# A minibinder against a Streptomyces polyketide cyclase/dehydrase

The binder covered an exposed strand edge near the N-terminus of a Streptomyces polyketide cyclase/dehydrase, together with one face of the neighbouring helix. This surface combined free backbone hydrogen-bonding groups, several arginines and a small hydrophobic patch. All structures and binding outcomes described here were computed from models, and none was measured.

Target sequence: MTSRSVVVERRIAVGQGPAWEALTDLAGMERVLSGVSKVEIITEGAFGVGTRWRETRRMFGKEATEEMWVTACEPPERYVVEAGSHGTRYVSEWLLRADGPSATTVRMTFTAVPPGGVRGLLARILGGVGARAVGQAVVRDLDDIAAAVEGRRG

Starting binder, 94 residues: RIVEIELEGNTFTFYVYDEDDDEPLLVIRLVWDEDEDEDEPPFREGNQRRRFDIESDEDFFRILEYLEDIVKPGPDSEAVFNALLAVYRFIASQ

Here is the predicted structure of the unmutated complex.
Amino acid sequence: MTSRSVVVERRIAVGQGPAWEALTDLAGMERVLSGVSKVEIITEGAFGVGTRWRETRRMFGKEATEEMWVTACEPPERYVVEAGSHGTRYVSEWLLRADGPSATTVRMTFTAVPPGGVRGLLARILGGVGARAVGQAVVRDLDDIAAAVEGRRG
Amino acid sequence: RIVEIELEGNTFTFYVYDEDDDEPLLVIRLVWDEDEDEDEPPFREGNQRRRFDIESDEDFFRILEYLEDIVKPGPDSEAVFNALLAVYRFIASQ
């Protein structure tokens, strides 16, 4: 049984608070993230444990929709988003480290944890393509976020 | 811009940074888990580090040639080249 992780780190030239607000603003996601075509917020209330939404992305000429939910939330420094498909659990951990008052390093760690046995074999066949593209998507997302909060969006 | 590539154990990392800045602007790290039944990451060679100075799009051809030499063909190699594409787009957007 093999799991694979992707880690992306990016420095953003704003303080930790504004970075947190930008990363957790589901209502603004469609506008800010160029890779996202639709967001359907399922739960009401502030971003936190139990928040759930559906997110549709354009990838390689196709659209894919995933339902996501928050399983940990420690503002302004950490949250965890999970999704699941065919027994595979996808976990995205977001960590924000302040680099002084005007810069933040954001680290996202993506892990796909397949089930064992026959279900694990099927999940590897069905889920491997998504994992291959997650790094590219996260880098794009973080660049979009950085552009929006740093005022570089043209 | 500088792109640095590090292969260490079961970890493959791109670092992107400005010239003499000692902190990277972007890090993309691919980690293959230590599974007894899994043979190894998709690389022909062991631990190494390589630096590329990027001044134009054509400099990425040198990175591509390097990766084609050290990466075994297969599904896992797509993740490496997708990460390179992400690096390219990041630098182009700056």
């Amino acid at each position: 049984m093999t799991s694979r992780s992707v880690v992306v780190e990016r420095r953003i030239a704003v303080g930790q608070g504004p970075a947190w607000e930008a990363l957790t603003d589901l209502a603004g996601m469609e506008r800010v993230l160029s890779g996202v075509s639709k967001v359907e917020i399922i739960t009401e209330g502030a971003f936190g444990v139990g928040t759930r939404w559906r997110e549709t992305r354009r990838m390689f000429g196709k659209e894919a929709t995933e339902e996501m939910w928050v399983t940990a939330c420690e503002p302004p420094e950490r949250y965890v988003v999970e999704a699941g498909s065919h027994g595979t659990r996808y976990v995205s951990e977001w960590l924000l480290r302040a680099d002084g008052p005007s810069a933040t390093t954001v680290r996202m760690t993506f892990t796909a944890v397949p089930p064992g046995g026959v279900r694990g074999l099927l999940a590897r066949i069905l889920g491997g393509v998504g994992a291959r593209a997650v790094g590219q998507a996260v880098v794009r997302d973080l660049d979009d976020i950085a552009a929006a909060v740093e005022g570089r969006r043209g | 811009r500088i792109v640095e590539i590090e292969l260490e154990g079961n970890t493959f990392t791109f670092y992107v940074y400005d010239e003499d800045d000692d902190e990277p602007l972007l890090v993309i790290r691919l980690v293959w888990d230590e599974d007894e039944d899994e043979d190894e990451p998709p690389f022909r060679e062991g631990n190494q580090r390589r630096r590329f100075d990027i001044e134009s799009d054509e400099d990425f051809f040198r990175i591509l040639e390097y990766l084609e030499d050290i990466v075994k063909p297969g599904p896992d190699s797509e993740a490496v080249f997708n990460a390179l594409l992400a690096v390219y787009r990041f630098i182009a957007s700056q």

At the start, the binder's third strand paired with the target's strand from Ser5 to Arg11, while its second helix lay against target Arg132, Gln136, Val139 and Asp143. Each round altered the best design up to that point, called the reference. All substitutions were in the binder.

## Round 1: positions 82 and 92

Against the starting design, the p.Asn82Asp and p.Ala92Lys variant won on predicted affinity and became the reference. In the second helix, Asn82 had hydrogen-bonded to the backbone of target Arg132. Asp82 formed a salt bridge with that arginine and hydrogen bonds with target Gln136, resting against both. Position 92 made no lasting contact either way, while binder Asp33 gained contacts with target Thr2 and Ser3. The new charge pair was the likeliest cause, although neither substitution was tested alone.

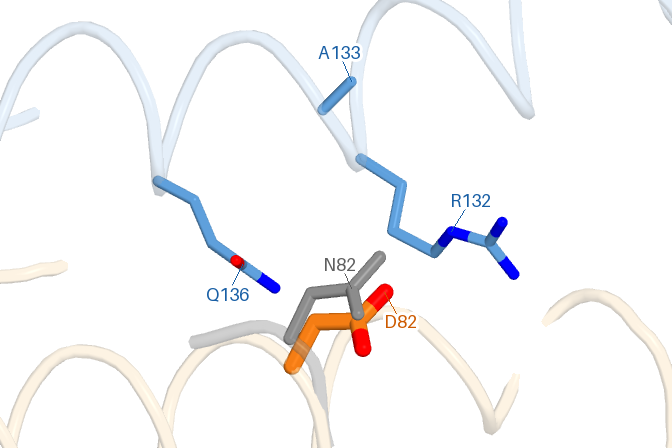
The p.Asn82Asp site with target Arg132, Ala133 and Gln136, showing the old side chain in gray, the new one in orange and target residues in blue. In every panel, a dashed line is a polar contact in that particular model; the text goes by what most predictions agree on, which may be fewer bonds.

## Round 2: positions 27 and 33

With p.Val27Phe and p.Asp33Tyr, the modelled hold on the target was far looser than the reference's. Val27, in the pairing strand, had bonded to target Glu9 through the backbone and leaned against it. Loop residue Asp33 had engaged target Thr2 and Ser3. The variant could not be placed reliably on the target. Two bulky rings may have disturbed the pairing, but their effects could not be separated.

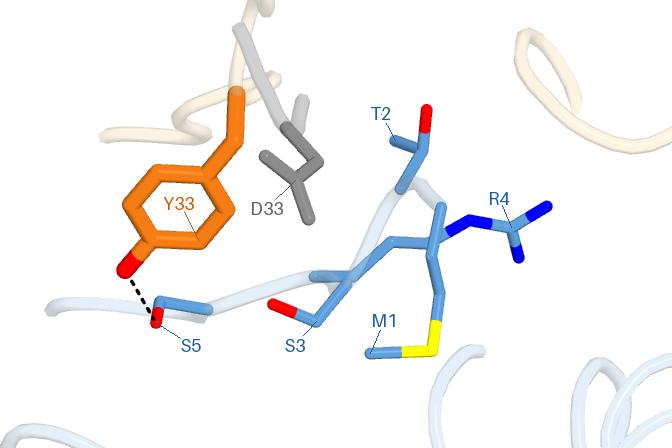
The p.Asp33Tyr site with target Met1 through Ser5.

## Round 3: position 36

For p.Glu36Arg, predicted binding was much weaker than that of the reference. Glu36 sat in an acidic loop without a persistent target contact, and the arginine variant had no dependable binding pose. No lost contact explained this, though a charge reversal could have reduced attraction to the arginine-rich surface.

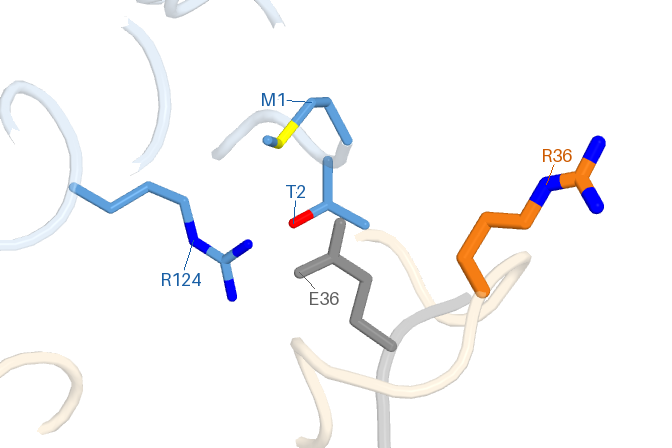
The p.Glu36Arg site with target Met1, Thr2 and Arg124.

## Round 4: positions 66 and 76

Introducing p.Tyr66Phe and p.Asp76His loosened computed binding. Position 66, in the first helix, stayed out of the interface. In the second helix, Asp76 had formed a salt bridge with target Arg4, whereas His76 offered only a hydrogen bond. Binder Asp33 also lost its contact with target Ser3. Giving up the charge pair plausibly contributed.

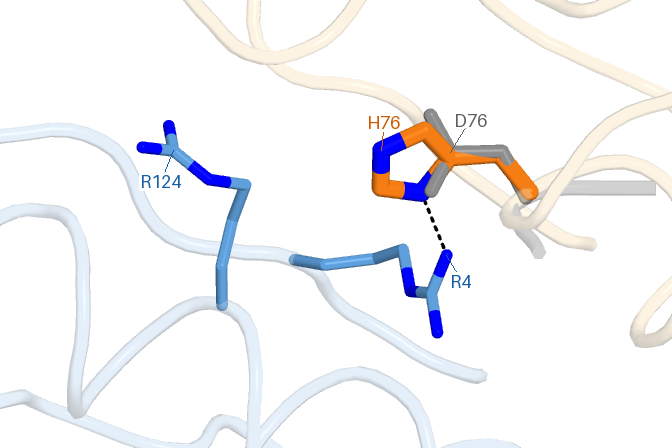
The p.Asp76His site with target Arg4 and Arg124.

## Round 5: position 78

The p.Glu78Gln substitution yielded a binder predicted to be about equivalent to the reference, and it was not kept. Glu78, in the second helix, had rested against target Arg132 and formed a salt bridge with it. Gln78 preserved the packing without the charge. That bridge seemed dispensable, perhaps because binder Asp82 already paired with the same arginine.

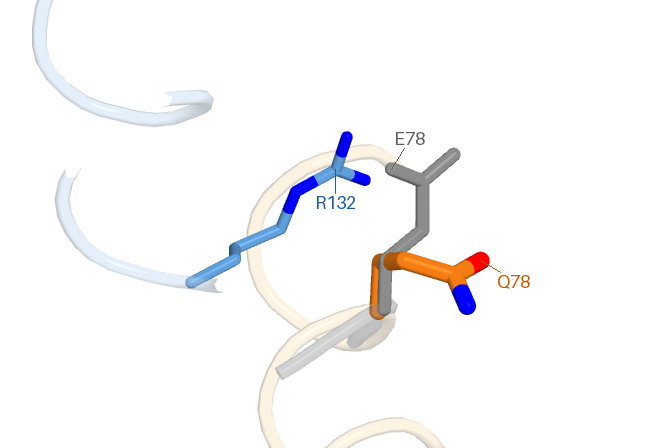
The p.Glu78Gln site with target Arg132.

## Round 6: position 25

Against the reference, p.Leu25Asn lost on predicted affinity. Asn25 retained this strand position's backbone hydrogen bond with target Arg11 and added another hydrogen bond to it, so the contacts did not explain the loss. Asparagine is more polar than leucine and less suited to strands, which may have outweighed the extra bond.

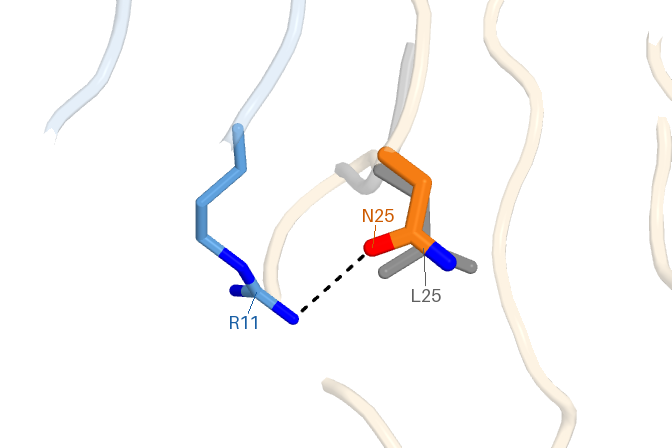
The p.Leu25Asn site with target Arg11.

## Round 7: positions 90 and 94

The modelled hold of the p.Phe90Leu and p.Gln94Asp variant was looser than the reference's. Phe90, late in the second helix, had lain against target Arg10, while Leu90 met target Asp143 instead. Terminal Gln94 had hydrogen-bonded to Asp143, but Asp94 lost that contact, as might be expected between two acids. Elsewhere, binder Leu25 gained contact with Arg10, and binder Asp76 lost its bridge to target Arg4. Either substitution could have been responsible.

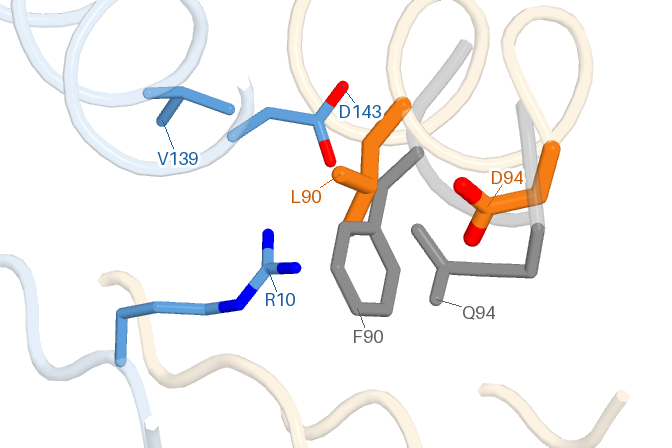
The p.Phe90Leu and p.Gln94Asp sites with target Arg10, Val139 and Asp143.

## Round 8: positions 78 and 90

With p.Glu78Lys and p.Phe90Tyr, predicted binding was on par with the reference, which was retained. Lys78 gave up the salt bridge and only grazed target Arg132. Tyr90 kept the contact with target Arg10, consistent with a flat ring suiting an arginine's face. Binder Asp82 lost its packing with Arg132, and binder Asp33 lost contacts at the target's N-terminus. The tie again suggested that position 78 did not need an acid.

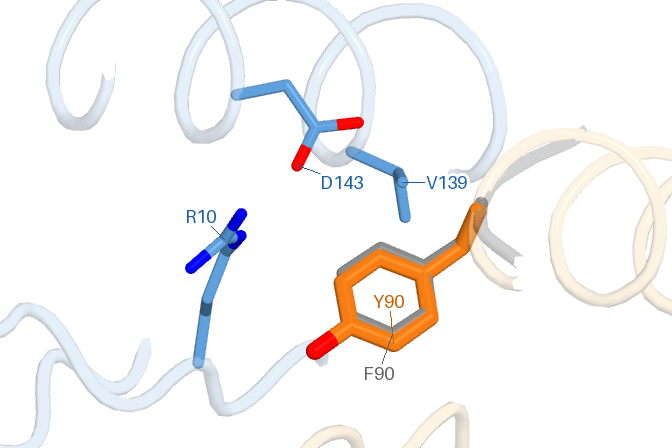
The p.Phe90Tyr site with target Arg10, Val139 and Asp143.

## Round 9: position 23

Introducing p.Glu23Asp left computed binding about steady, and it was not carried forward. Glu23, in the loop before the pairing strand, had only brushed target Arg11, whereas Asp23 formed a salt bridge with it. Competition from water may have limited the value of that bridge.

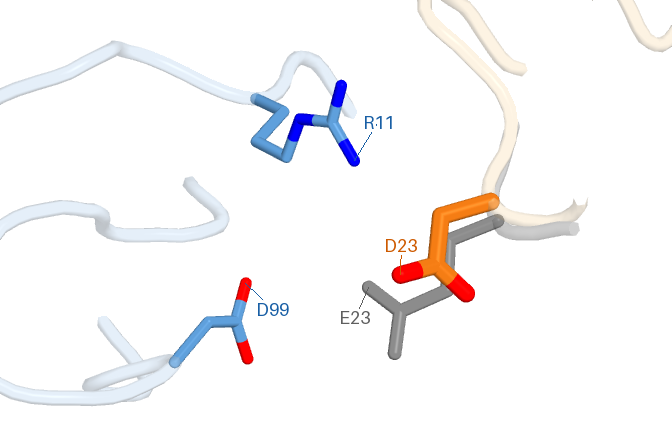
The p.Glu23Asp site with target Arg11 and Asp99.

## Round 10: positions 36 and 89

Together, p.Glu36Arg and p.Arg89Gln yielded a looser binder in the predictions. Unlike Glu36, Arg36 came marginally into contact with target Arg4, and binder Asp33 lost its hold on target Thr2 and Ser3. In the second helix, Arg89 had sat near the similarly charged target Arg140, while Gln89 made no sustained contact. The loss was smaller than with p.Glu36Arg alone, suggesting that removing this repulsion partly compensated.

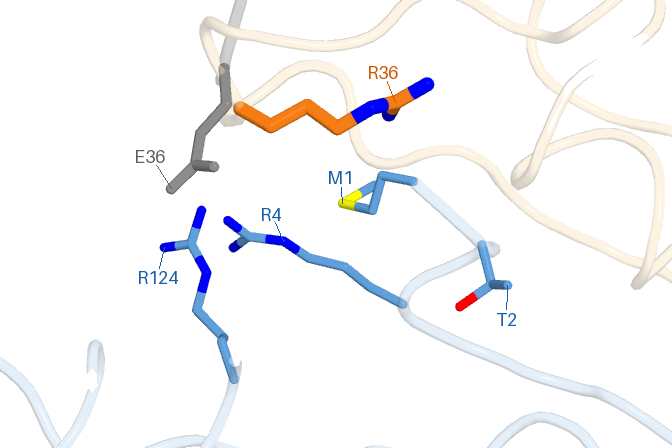
The p.Glu36Arg site with target Met1, Thr2, Arg4 and Arg124.

## Round 11: positions 79 and 89

The p.Ala79Pro and p.Arg89Asn variant won on predicted affinity and became the reference. Ala79, early in the second helix, had skimmed target Arg132. Neither Pro79 nor Asn89 kept a regular target contact, and binder Glu78 stopped packing with Arg132. Relief of the repulsion between Arg89 and target Arg140 fitted both this result and round 10, although the proline may also have contributed.

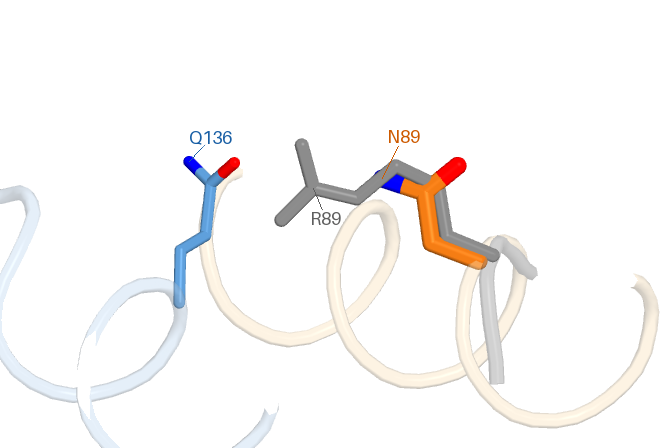
The p.Arg89Asn site with target Gln136.

## Round 12: position 18

Judged against the reference, the modelled hold of p.Asp18Arg was firmer, and it was carried forward. Asp18 had occupied a loop without engaging the target. Arg18 brought a positive charge toward target Arg11, while a similar approach between binder Arg29 and target Arg107 disappeared. Trading one repulsion for another did not clearly account for the gain.

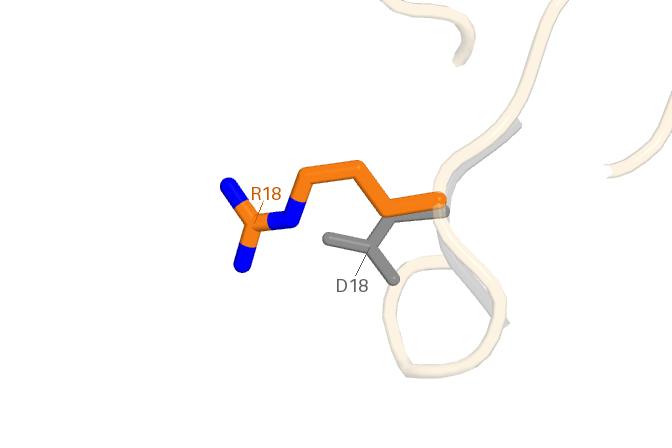
The p.Asp18Arg site, with no target residue near enough to be drawn.

## Round 13: positions 31 and 33

For p.Val31Glu and p.Asp33Glu, predicted binding was weaker than that of the reference. Glu31 preserved the strand's backbone hydrogen bond with target Ser5. Asp33 had by then only lightly touched target Thr2 and Arg4, whereas Glu33 settled against target Ser3. Binder Arg29 again approached target Arg107. That repulsion, or the loss of a strand-favoring valine, might have explained the decline.

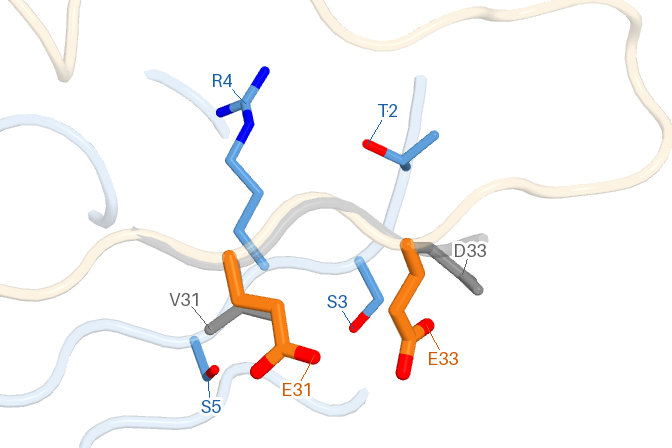
The p.Asp33Glu and p.Val31Glu sites with target Thr2, Ser3, Arg4 and Ser5.

## Round 14: positions 29 and 32

Introducing p.Arg29Glu and p.Trp32Phe made computed binding much looser. Both lay in the pairing strand. Glu29 kept the backbone hydrogen bond with target Val7 and added packing against it, while Phe32 lost the tryptophan's faint contacts with target Ser3 and Arg4. These small changes did not explain so large a drop, and effects on the binder's own fold remained possible.

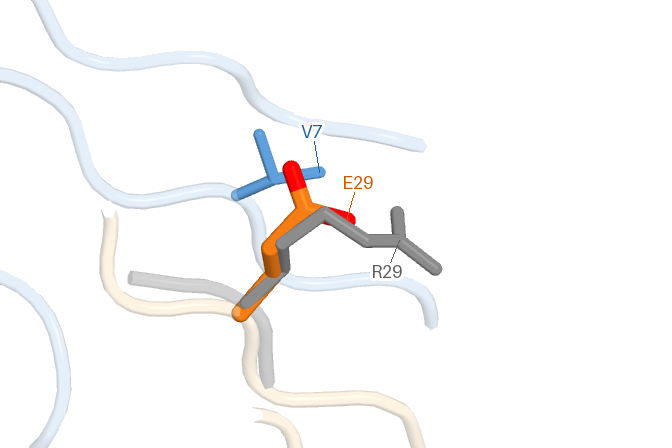
The p.Arg29Glu site with target Val7.

## Round 15: position 28

The p.Ile28Val substitution yielded a binder predicted to be tighter, and it became the reference. In the pairing strand, Ile28 had pressed against target Val139. Val28 only brushed Val139 and target Val7, while binder Glu78 regained its packing with target Arg132. Removing one carbon while retaining a branched, strand-favoring side chain may have let the surfaces settle together more comfortably.

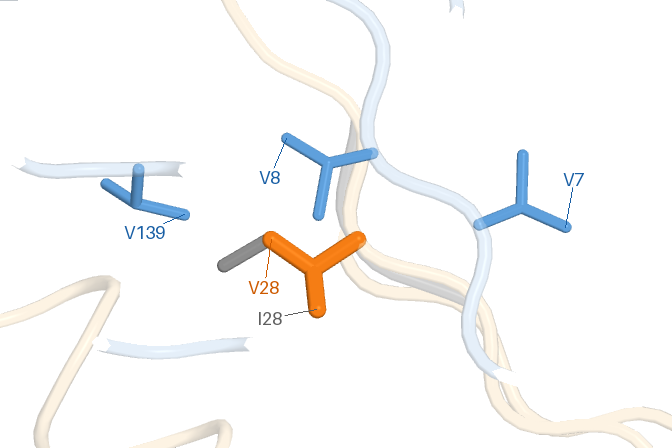
The p.Ile28Val site with target Val7, Val8 and Val139.

## The resulting design

The round 15 variant was the best overall, carrying p.Asp18Arg, p.Ile28Val, p.Ala79Pro, p.Asn82Asp, p.Arg89Asn and p.Ala92Lys. It was predicted to bind far better than the starting design, with a confidently modelled interface.

Final sequence: RIVEIELEGNTFTFYVYREDDDEPLLVVRLVWDEDEDEDEPPFREGNQRRRFDIESDEDFFRILEYLEDIVKPGPDSEPVFDALLAVYNFIKSQ

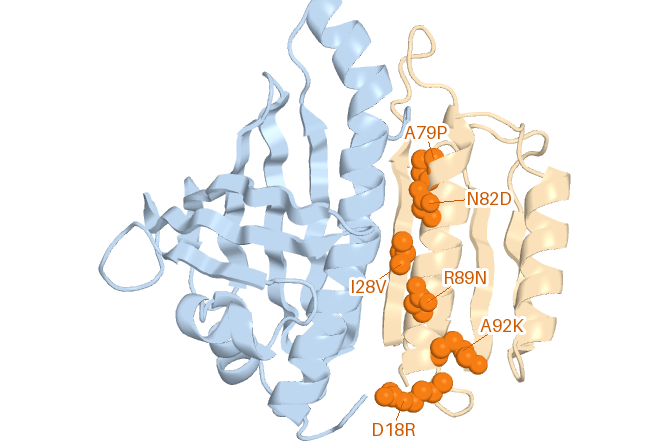
The final complex, with the target in pale blue, the binder in pale orange and side chains differing from the start as orange spheres.

## What the target wants from a binder

The predictions favored an intact strand pairing, with binder positions 25, 27, 29 and 31 bonding through their backbones along target Arg4 to Arg11. The best design kept Leu25, Val27, Arg29, Val31 and Trp32. Its Leu26 and Leu30 covered target Val139 and Val6, and valine was preferred to isoleucine at 28.

Along the helix, the favored designs had an acid at 82 facing target Arg132, a neutral residue at 89 near target Arg140, and an aromatic ring at 90 against target Arg10. Binder Leu85 and Ala86 met target Gln136, while Ser93 and Gln94 hydrogen-bonded to target Asp143. Position 78 tolerated several charge states.

The predictions argued against arginine at 36 and asparagine at 25. Less certainly, because they came in pairs, they also disfavored bulky rings at 27 and 33, histidine at 76, and acids at 29, 31 and 94. Charge matching was favored only at particular sites, and an extra salt bridge or hydrogen bond did not by itself ensure better predicted binding.